# Fitting a nanobody to a YkgJ family protein

The target, a YkgJ family cysteine cluster protein from Anaerobacillus, poses a problem of mixed chemistry. Its site combines aromatic loops with helices on which greasy and charged side chains lie close together. A binder must cover the nonpolar patches without leaving neighboring charges short of partners. All structures and binding effects described here are computed predictions, not measurements.

Target sequence: MITFDTNYKQILTNACLHCRDPYFLPANPTFIHAGCCSYSPVLGLFEIYQMIKDGNREYFINTIYNHKAATIKPYEIIIHANVHPQFDQLSLNHLSHIEKADIRLQYSVCQFFEPQKGCGLPGNYKNTTCRSFICLSVEDQLDEQRKSQLKKWNTLIYQEVKTFVKQHRKALQSFGMNLQTDVQSVLNYLEVEGSKN

Starting nanobody: EVQLQASGGGFVQPGGSLRLSCAASGSISRFGIIGWFRQAPGKEREFVSAIIVMGAEESYYADSVKGRFTISRDNSKNTVYLQMNSLRAEDTATYYCAPSNRYSPEESYRYWGQGTQVTVSS

Here is the predicted structure of the unmutated complex.
Amino acid sequence: MITFDTNYKQILTNACLHCRDPYFLPANPTFIHAGCCSYSPVLGLFEIYQMIKDGNREYFINTIYNHKAATIKPYEIIIHANVHPQFDQLSLNHLSHIEKADIRLQYSVCQFFEPQKGCGLPGNYKNTTCRSFICLSVEDQLDEQRKSQLKKWNTLIYQEVKTFVKQHRKALQSFGMNLQTDVQSVLNYLEVEGSKN
Amino acid sequence: EVQLQASGGGFVQPGGSLRLSCAASGSISRFGIIGWFRQAPGKEREFVSAIIVMGAEESYYADSVKGRFTISRDNSKNTVYLQMNSLRAEDTATYYCAPSNRYSPEESYRYWGQGTQVTVSS
Repeated sequence: MITFDTNYKQILTNACLHCRDPYFLPANPTFIHAGCCSYSPVLGLFEIYQMIKDGNREYFINTIYNHKAATIKPYEIIIHANVHPQFDQLSLNHLSHIEKADIRLQYSVCQFFEPQKGCGLPGNYKNTTCRSFICLSVEDQLDEQRKSQLKKWNTLIYQEVKTFVKQHRKALQSFGMNLQTDVQSVLNYLEVEGSKN
Repeated sequence: EVQLQASGGGFVQPGGSLRLSCAASGSISRFGIIGWFRQAPGKEREFVSAIIVMGAEESYYADSVKGRFTISRDNSKNTVYLQMNSLRAEDTATYYCAPSNRYSPEESYRYWGQGTQVTVSS
């Protein structure tokens, strides 16, 4: 039911190919059914490094950095999910902020989701959330041994990225470099890090 | 079983500070959105703050706590925090953390654990 891809440190399940999880249904059955791919991914220094390590500067600049839905932060990029226009037509003033956020997700599809195919990002460019996510419907079917294994894989995925980002954000900050002010210097820094291995 | 545990409550004087923790038994990202709620004796449970834990971080606050409370997360520790500053007597309540369900807010509350008591003595 679940496996681990050691090359990309990604948790895999075939249950998502035909997702029937009731918590990830869209607001309208005619909308794209993206399942858990309703959220806005965050791409940090580790994911950018993977693109640079592959020699894919042009992909990074054109597909990620210049994405029409991108918000560029100093050391990460948010690619905002696409929200169906019908969401703006709802009368939500009576609802709490958390209820509004939940409803918005029912109208949302990740920019990289491709109907019938799933995520259009190469596996090594997916962030920690997308590489580690297992929904409650899948997790509830696991025995205790597999749940323990899932926890170990989650720790491995998050710790690798956390360690990388902590080290290299500190270095870039000391050089006064960030994605907002000088993207090419950040990419050059990451390219040098790739040549050391 | 309870998958989120609230802690860090206590007694504090008006104007004081407390930091609450909401620890998950597994990955917090599986919940999508985690919220803090509170209930004073004789009152209905009310929304305090929420944070998106799957994907890009967005934070939400009830008007009554905006500017005084700060919600944050550390996904590597599977924990959400609520930093409460400038506490008032009106903040006295049992505080609960719970996940949101993107399809039904009522179902999000089925994961309620025991709360943590915050008492602001005047």

Numbering runs sequentially along each chain, without an antibody scheme. Mutations always refer to the binder, and each mutant is built on and compared with the baseline, the best design so far.

Initially, the binder's CDR1 and framework surround target I98, CDR2 meets target Y39 and F133, and CDR3 reaches target Y23, F24 and D102.

## G35R, I52L and S100R

Change: G35R, I52L and S100R. Predicted effect on the binder's hold on the target: looser.

Originally, framework-adjacent G35 in CDR1 grazes target I98, CDR2's I52 rests against target Y39, and CDR3's S100 contacts target I98 and hydrogen-bonds to target D102. The mutant cannot be placed reliably, so its contacts are unknown. Two long, charged arginines may crowd the greasy I98, but that is conjecture. The starting design remains the baseline.

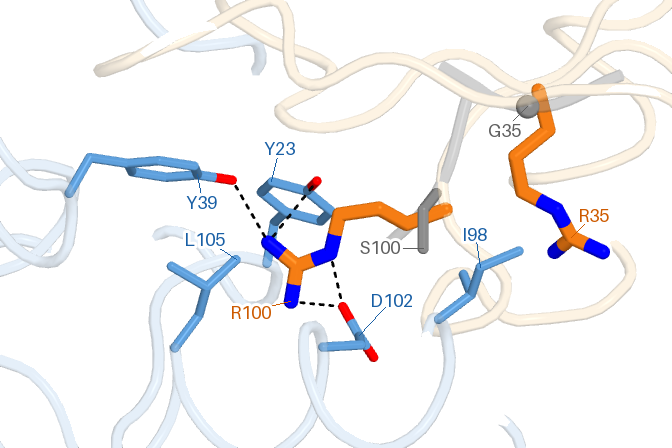
S100R and G35R near target Y23, Y39, I98, D102 and L105, with old side chains gray, new ones orange and target residues blue. These views use one predicted model apiece and draw its polar contacts as dashes; the text counts only contacts that most of the models share.

## S27G and P105S

Here's the takeaway for S27G and P105S: predicted binding improves.

In CDR1, position 27 gives up a faint contact with target N154. In CDR3, position 105 trades a light touch on target E99 for one on target Y23. More tellingly, the whole pose shifts. Binder S25 and N101 gain hydrogen bonds to target K151 and D21, respectively, while binder Y103 now lies along the target's I98 helix.

Adding glycine and removing proline may both let the loops resettle, though their contributions cannot be separated. Both mutations enter the baseline.

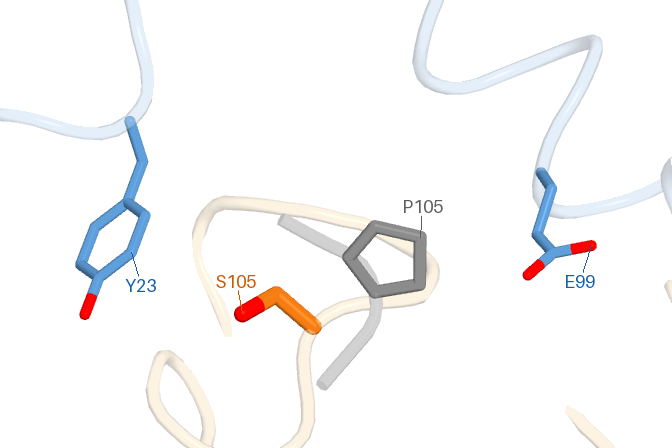
P105S with target Y23 and E99.

## G55K and Y103F

When G55K and Y103F are modeled, the complex with the target is destabilized.

CDR2's G55 only skims target S40 and V42, whereas lysine leans on target Y39 and S40. At 103, phenylalanine lacks tyrosine's hydroxyl. It keeps target I98, A101 and D102 but loses Y39 and L105. Either mutation could be responsible, and neither is kept.

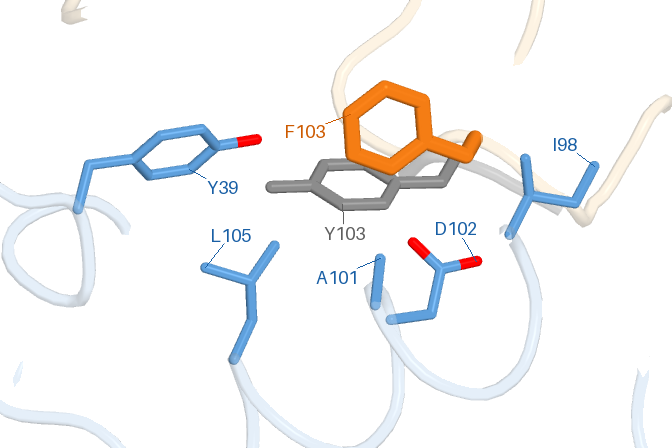
Y103F with target Y39, I98, A101, D102 and L105.

## I52Y, Y103R and S108F

After I52Y, Y103R and S108F, the binder is expected to show a large loss in affinity relative to the baseline.

R103 touches only target D102, forming no salt bridge and giving up tyrosine's nonpolar contacts and backbone hydrogen bond. The bulky Y52 merely brushes the target, and CDR3's F108 meets target Y23, as serine already does. Uncovering target I98 is a plausible cost, though the mutations are not tested separately. The baseline stands.

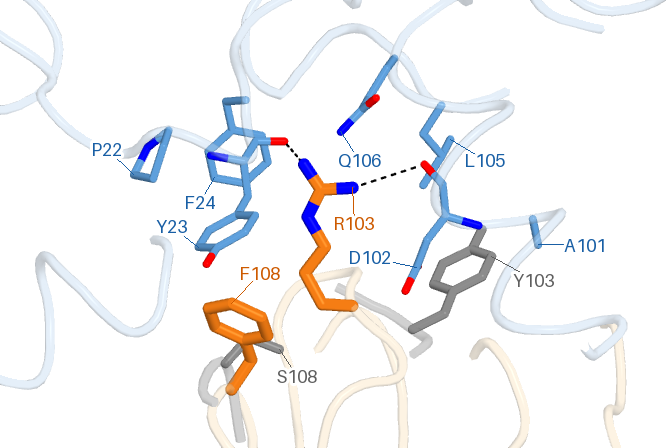
Y103R and S108F with target P22, Y23, F24, A101, D102, L105 and Q106.

## G55A and S104T

Change: G55A and S104T. Modeled effect on the binder's grip: looser.

A55 gains contact with target Y39. CDR3's S104 sits against target I98 and E99 and hydrogen-bonds to target D102. Threonine keeps that bond but loses E99, while binder R102 loses its salt bridge to target D102. Each mutation adds just a methyl group, suggesting that at least one position tolerates little extra bulk. Both are dropped.

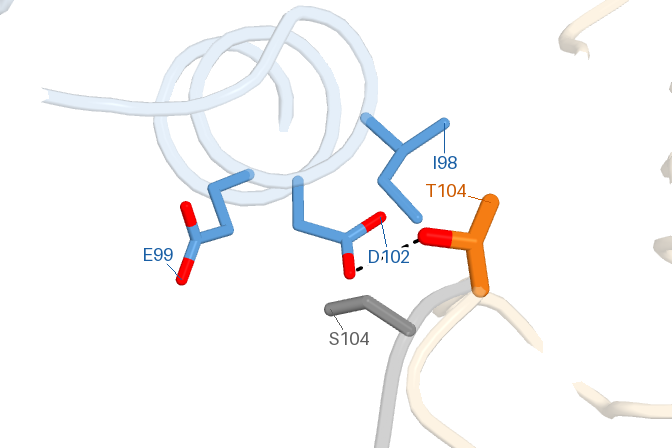
S104T with target I98, E99 and D102.

## R30Y and M54F

The takeaway for R30Y and M54F: computed binding deteriorates.

CDR1's R30 forms a salt bridge with target E139. Neutral tyrosine cannot replace it, although contact with target N154 survives. In CDR2, F54 reaches the same target residues as methionine: Y39, T129 and F133. The lost charge pair is a likely cost, but the rigid ring may also contribute. The baseline is unchanged.

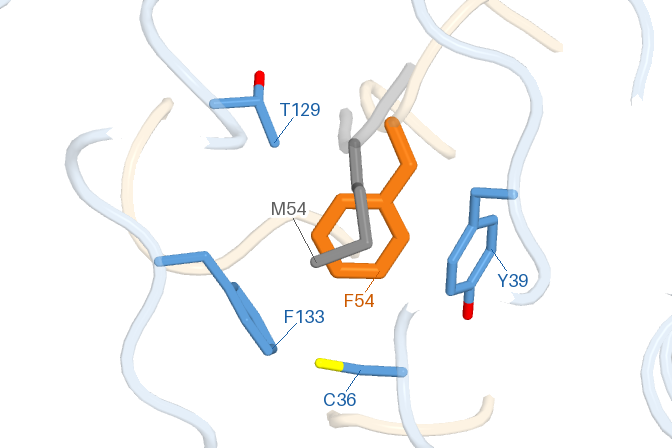
M54F with target C36, Y39, T129 and F133.

## R110S and Y111H

Modeling R110S and Y111H yields a less stable complex.

Both CDR3 residues originally cover target L136 and engage target D140, R110 through a salt bridge and Y111 through a hydrogen bond. Serine loses the bridge and hardly reaches L136, while histidine keeps only the hydrogen bond. Long side chains seem useful where a leucine adjoins an acid, because they can serve both. Neither mutation is retained.

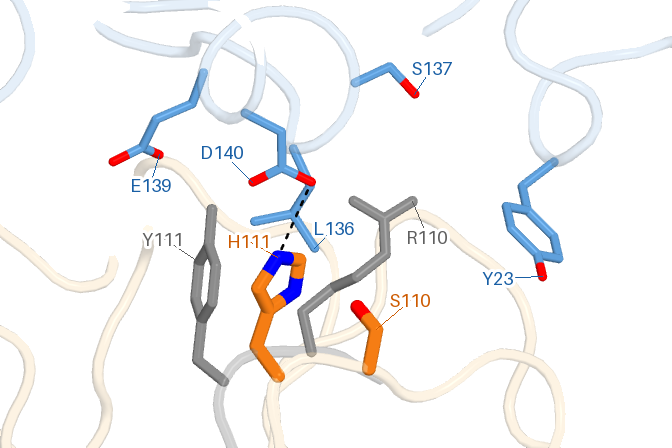
Y111H and R110S with target Y23, L136, S137, E139 and D140.

## N101Q

After N101Q, the binder shows a predicted loss in affinity against the baseline.

N101 in CDR3 hydrogen-bonds to target D21 and the backbone of target L136. Glutamine, one methylene longer, keeps the latter bond and adds contacts with target Y39, F133 and C135. However, it loses D21, and binder P99 leaves target L136. This lone mutation suggests that placing the amide well matters more than touching more surface. Asparagine stays.

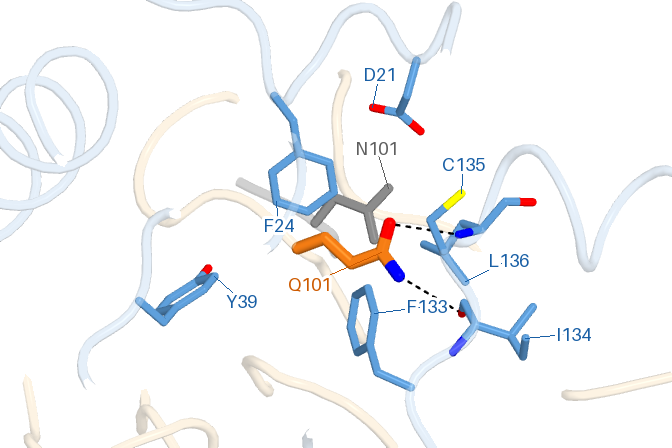
N101Q with target D21, F24, Y39, F133, I134, C135 and L136.

## Y103L

Change: Y103L. Predicted effect on the binder's hold: tighter.

Leucine retains contact with target I98 and the backbone hydrogen bond to target D102, shedding tyrosine's other contacts. Nearby, binder S104 gains a backbone hydrogen bond to target D102, and binder R102 meets target F24 while losing its salt bridge.

The contacts alone do not explain the gain. A compact nonpolar side chain may fit this helix more comfortably than a ring or a charge. Y103L joins the baseline.

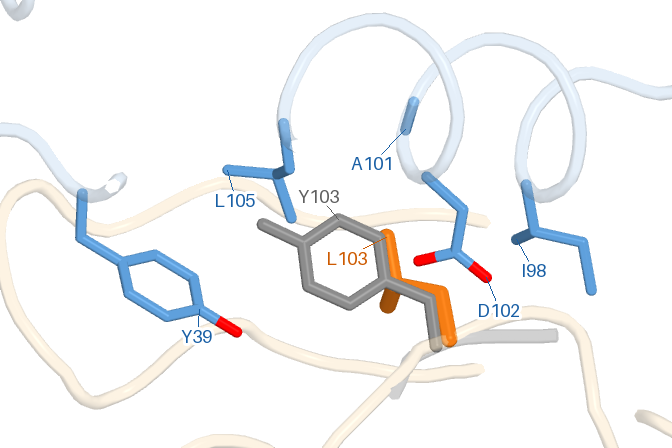
Y103L with target Y39, I98, A101, D102 and L105.

## I52W, E107Y and Y111A

Here's the takeaway for I52W, E107Y and Y111A: predicted binding deteriorates sharply.

W52 keeps target Y39 and adds target L105, while CDR3's position 107 stays marginal beside target Y23. Alanine at 111 loses both target L136 and the hydrogen bond to target D140. That is the clearest loss, although an oversized tryptophan could also hurt. None is carried forward.

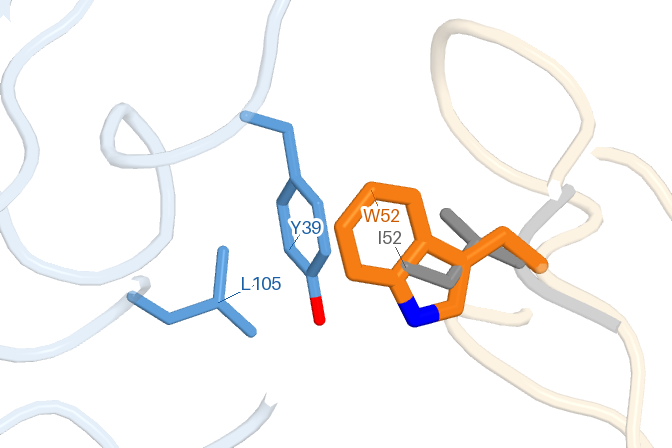
I52W with target Y39 and L105.

## G26F and R110Y

With G26F and R110Y, the modeled complex is destabilized.

CDR1's G26 lies at the fringe, near target N154 and T155, and phenylalanine makes fuller contact with target K151 and N154. Y110 meets target L136 but forfeits the salt bridge to target D140. As with R110S, removing that positive charge accompanies a setback, though neither mutant isolates it. The baseline holds.

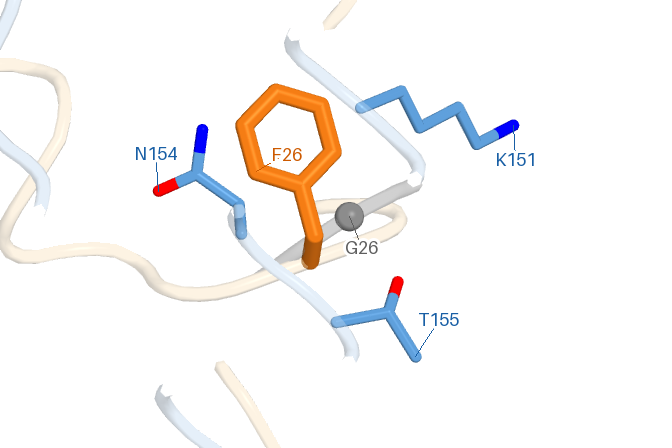
G26F with target K151, N154 and T155.

## M54F and S104R

After M54F and S104R, the binder is expected to lose affinity relative to the baseline.

F54 keeps target Y39, T129 and F133 but misses target C36. R104 gains a salt bridge with target E99, yet gives up target I98 and serine's hydrogen bonds to target D102. The new charge pair apparently cannot offset the combined changes. Both are discarded.

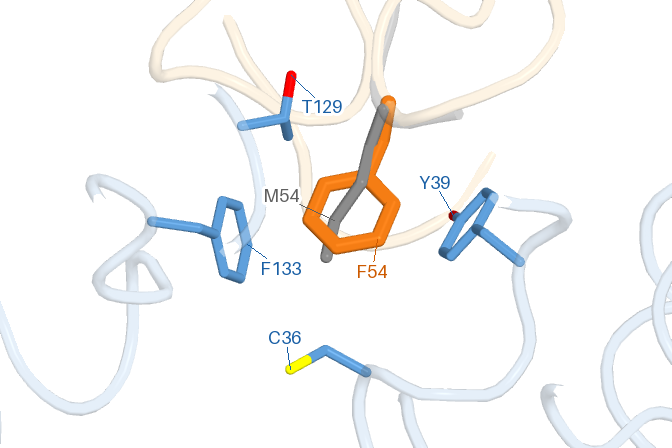
M54F with target C36, Y39, T129 and F133.

## S100T and S104T

Change: S100T and S104T. Computed effect on the binder's hold: looser.

Position 100 only grazes target L136 with either residue. T104 preserves serine's contacts and hydrogen bonds, while binder Y111 loses its bond to target D140. The local contacts offer little explanation, though threonine's branching may constrain CDR3. Both serines remain.

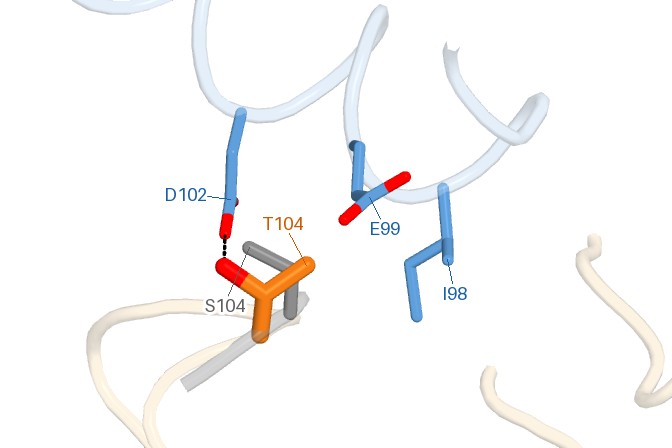
S104T with target I98, E99 and D102.

## G26E, I34M and S100G

The takeaway for G26E, I34M and S100G: modeled binding improves.

E26 reaches target K151, a complementary charge, although no salt bridge appears. Binder R30 also no longer sits near that lysine, which may ease repulsion. CDR1's position 34 has no consistent target contact before or after, and position 100 still just skims target L136. Elsewhere, binder Y111 gains a hydrogen bond to target E139.

Better charge matching or a more pliable CDR3 could explain the gain, but no single mutation can claim it. All three enter the baseline.

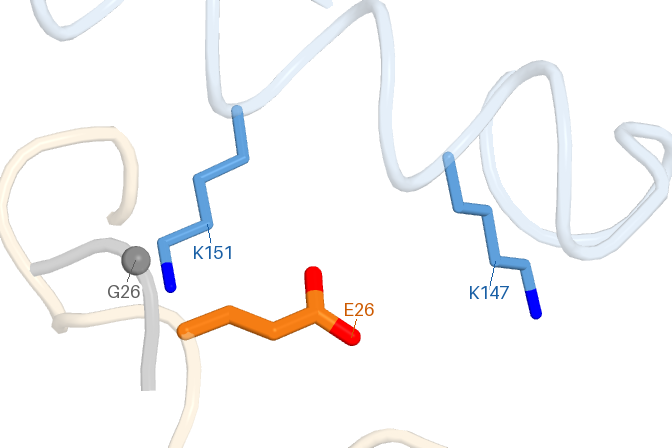
G26E with target K147 and K151, the old binder laid onto the new pose.

## L103F, E107A and S108T

When L103F, E107A and S108T are modeled, the complex loses stability.

F103 adds contact with target A101 to leucine's footprint and presses closer to target D102. A107 loses a faint touch on target Y23, which T108 still meets, and binder P99 leaves target L136. The result fits a preference for leucine over a ring at 103, although the other mutations may contribute. The baseline is retained.

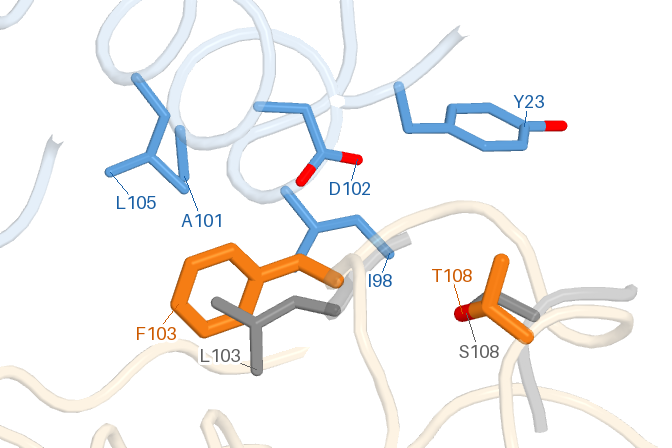
L103F and S108T with target Y23, I98, A101, D102 and L105.

## The resulting design

The best design carries G26E, S27G, I34M, S100G, Y103L and P105S. It is predicted to bind far better than the starting nanobody, with a confidently modeled interface.

Final sequence: EVQLQASGGGFVQPGGSLRLSCAASEGISRFGIMGWFRQAPGKEREFVSAIIVMGAEESYYADSVKGRFTISRDNSKNTVYLQMNSLRAEDTATYYCAPGNRLSSEESYRYWGQGTQVTVSS

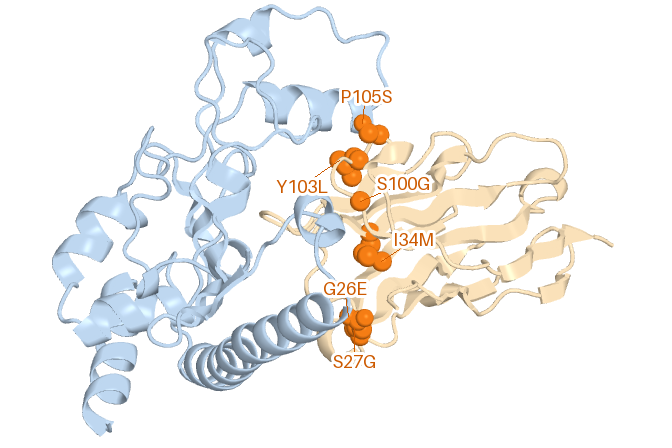
The final complex, with the target pale blue, the binder pale orange and side chains that differ from the start shown as orange spheres.

## What this target wants

The predictions favor nonpolar cover for target I98, supplied by binder F47, Y60 and L103, with small S104 hydrogen-bonding to target D102. Binder I52 and M54 serve the patch around target Y39, and binder R102 spans target Y23, F24 and L105. Beside target L136, they favor asparagine's short amide at binder 101.

At the charged edges, the favored arrangement pairs binder R30 with target E139, R110 with target D140 and E26 with target K151, while binder Y111 adds a hydrogen bond. Glycines at binder 27 and 100 and serine at 105 accompany predicted gains.

The predictions discourage removing those arginines, shrinking Y111, lengthening N101, putting a ring or charge at 103, and adding bulk at 52, 54, 55 or 104. Only the preferences at 101 and for leucine over tyrosine at 103 rest on isolated mutations, so the others are more tentative.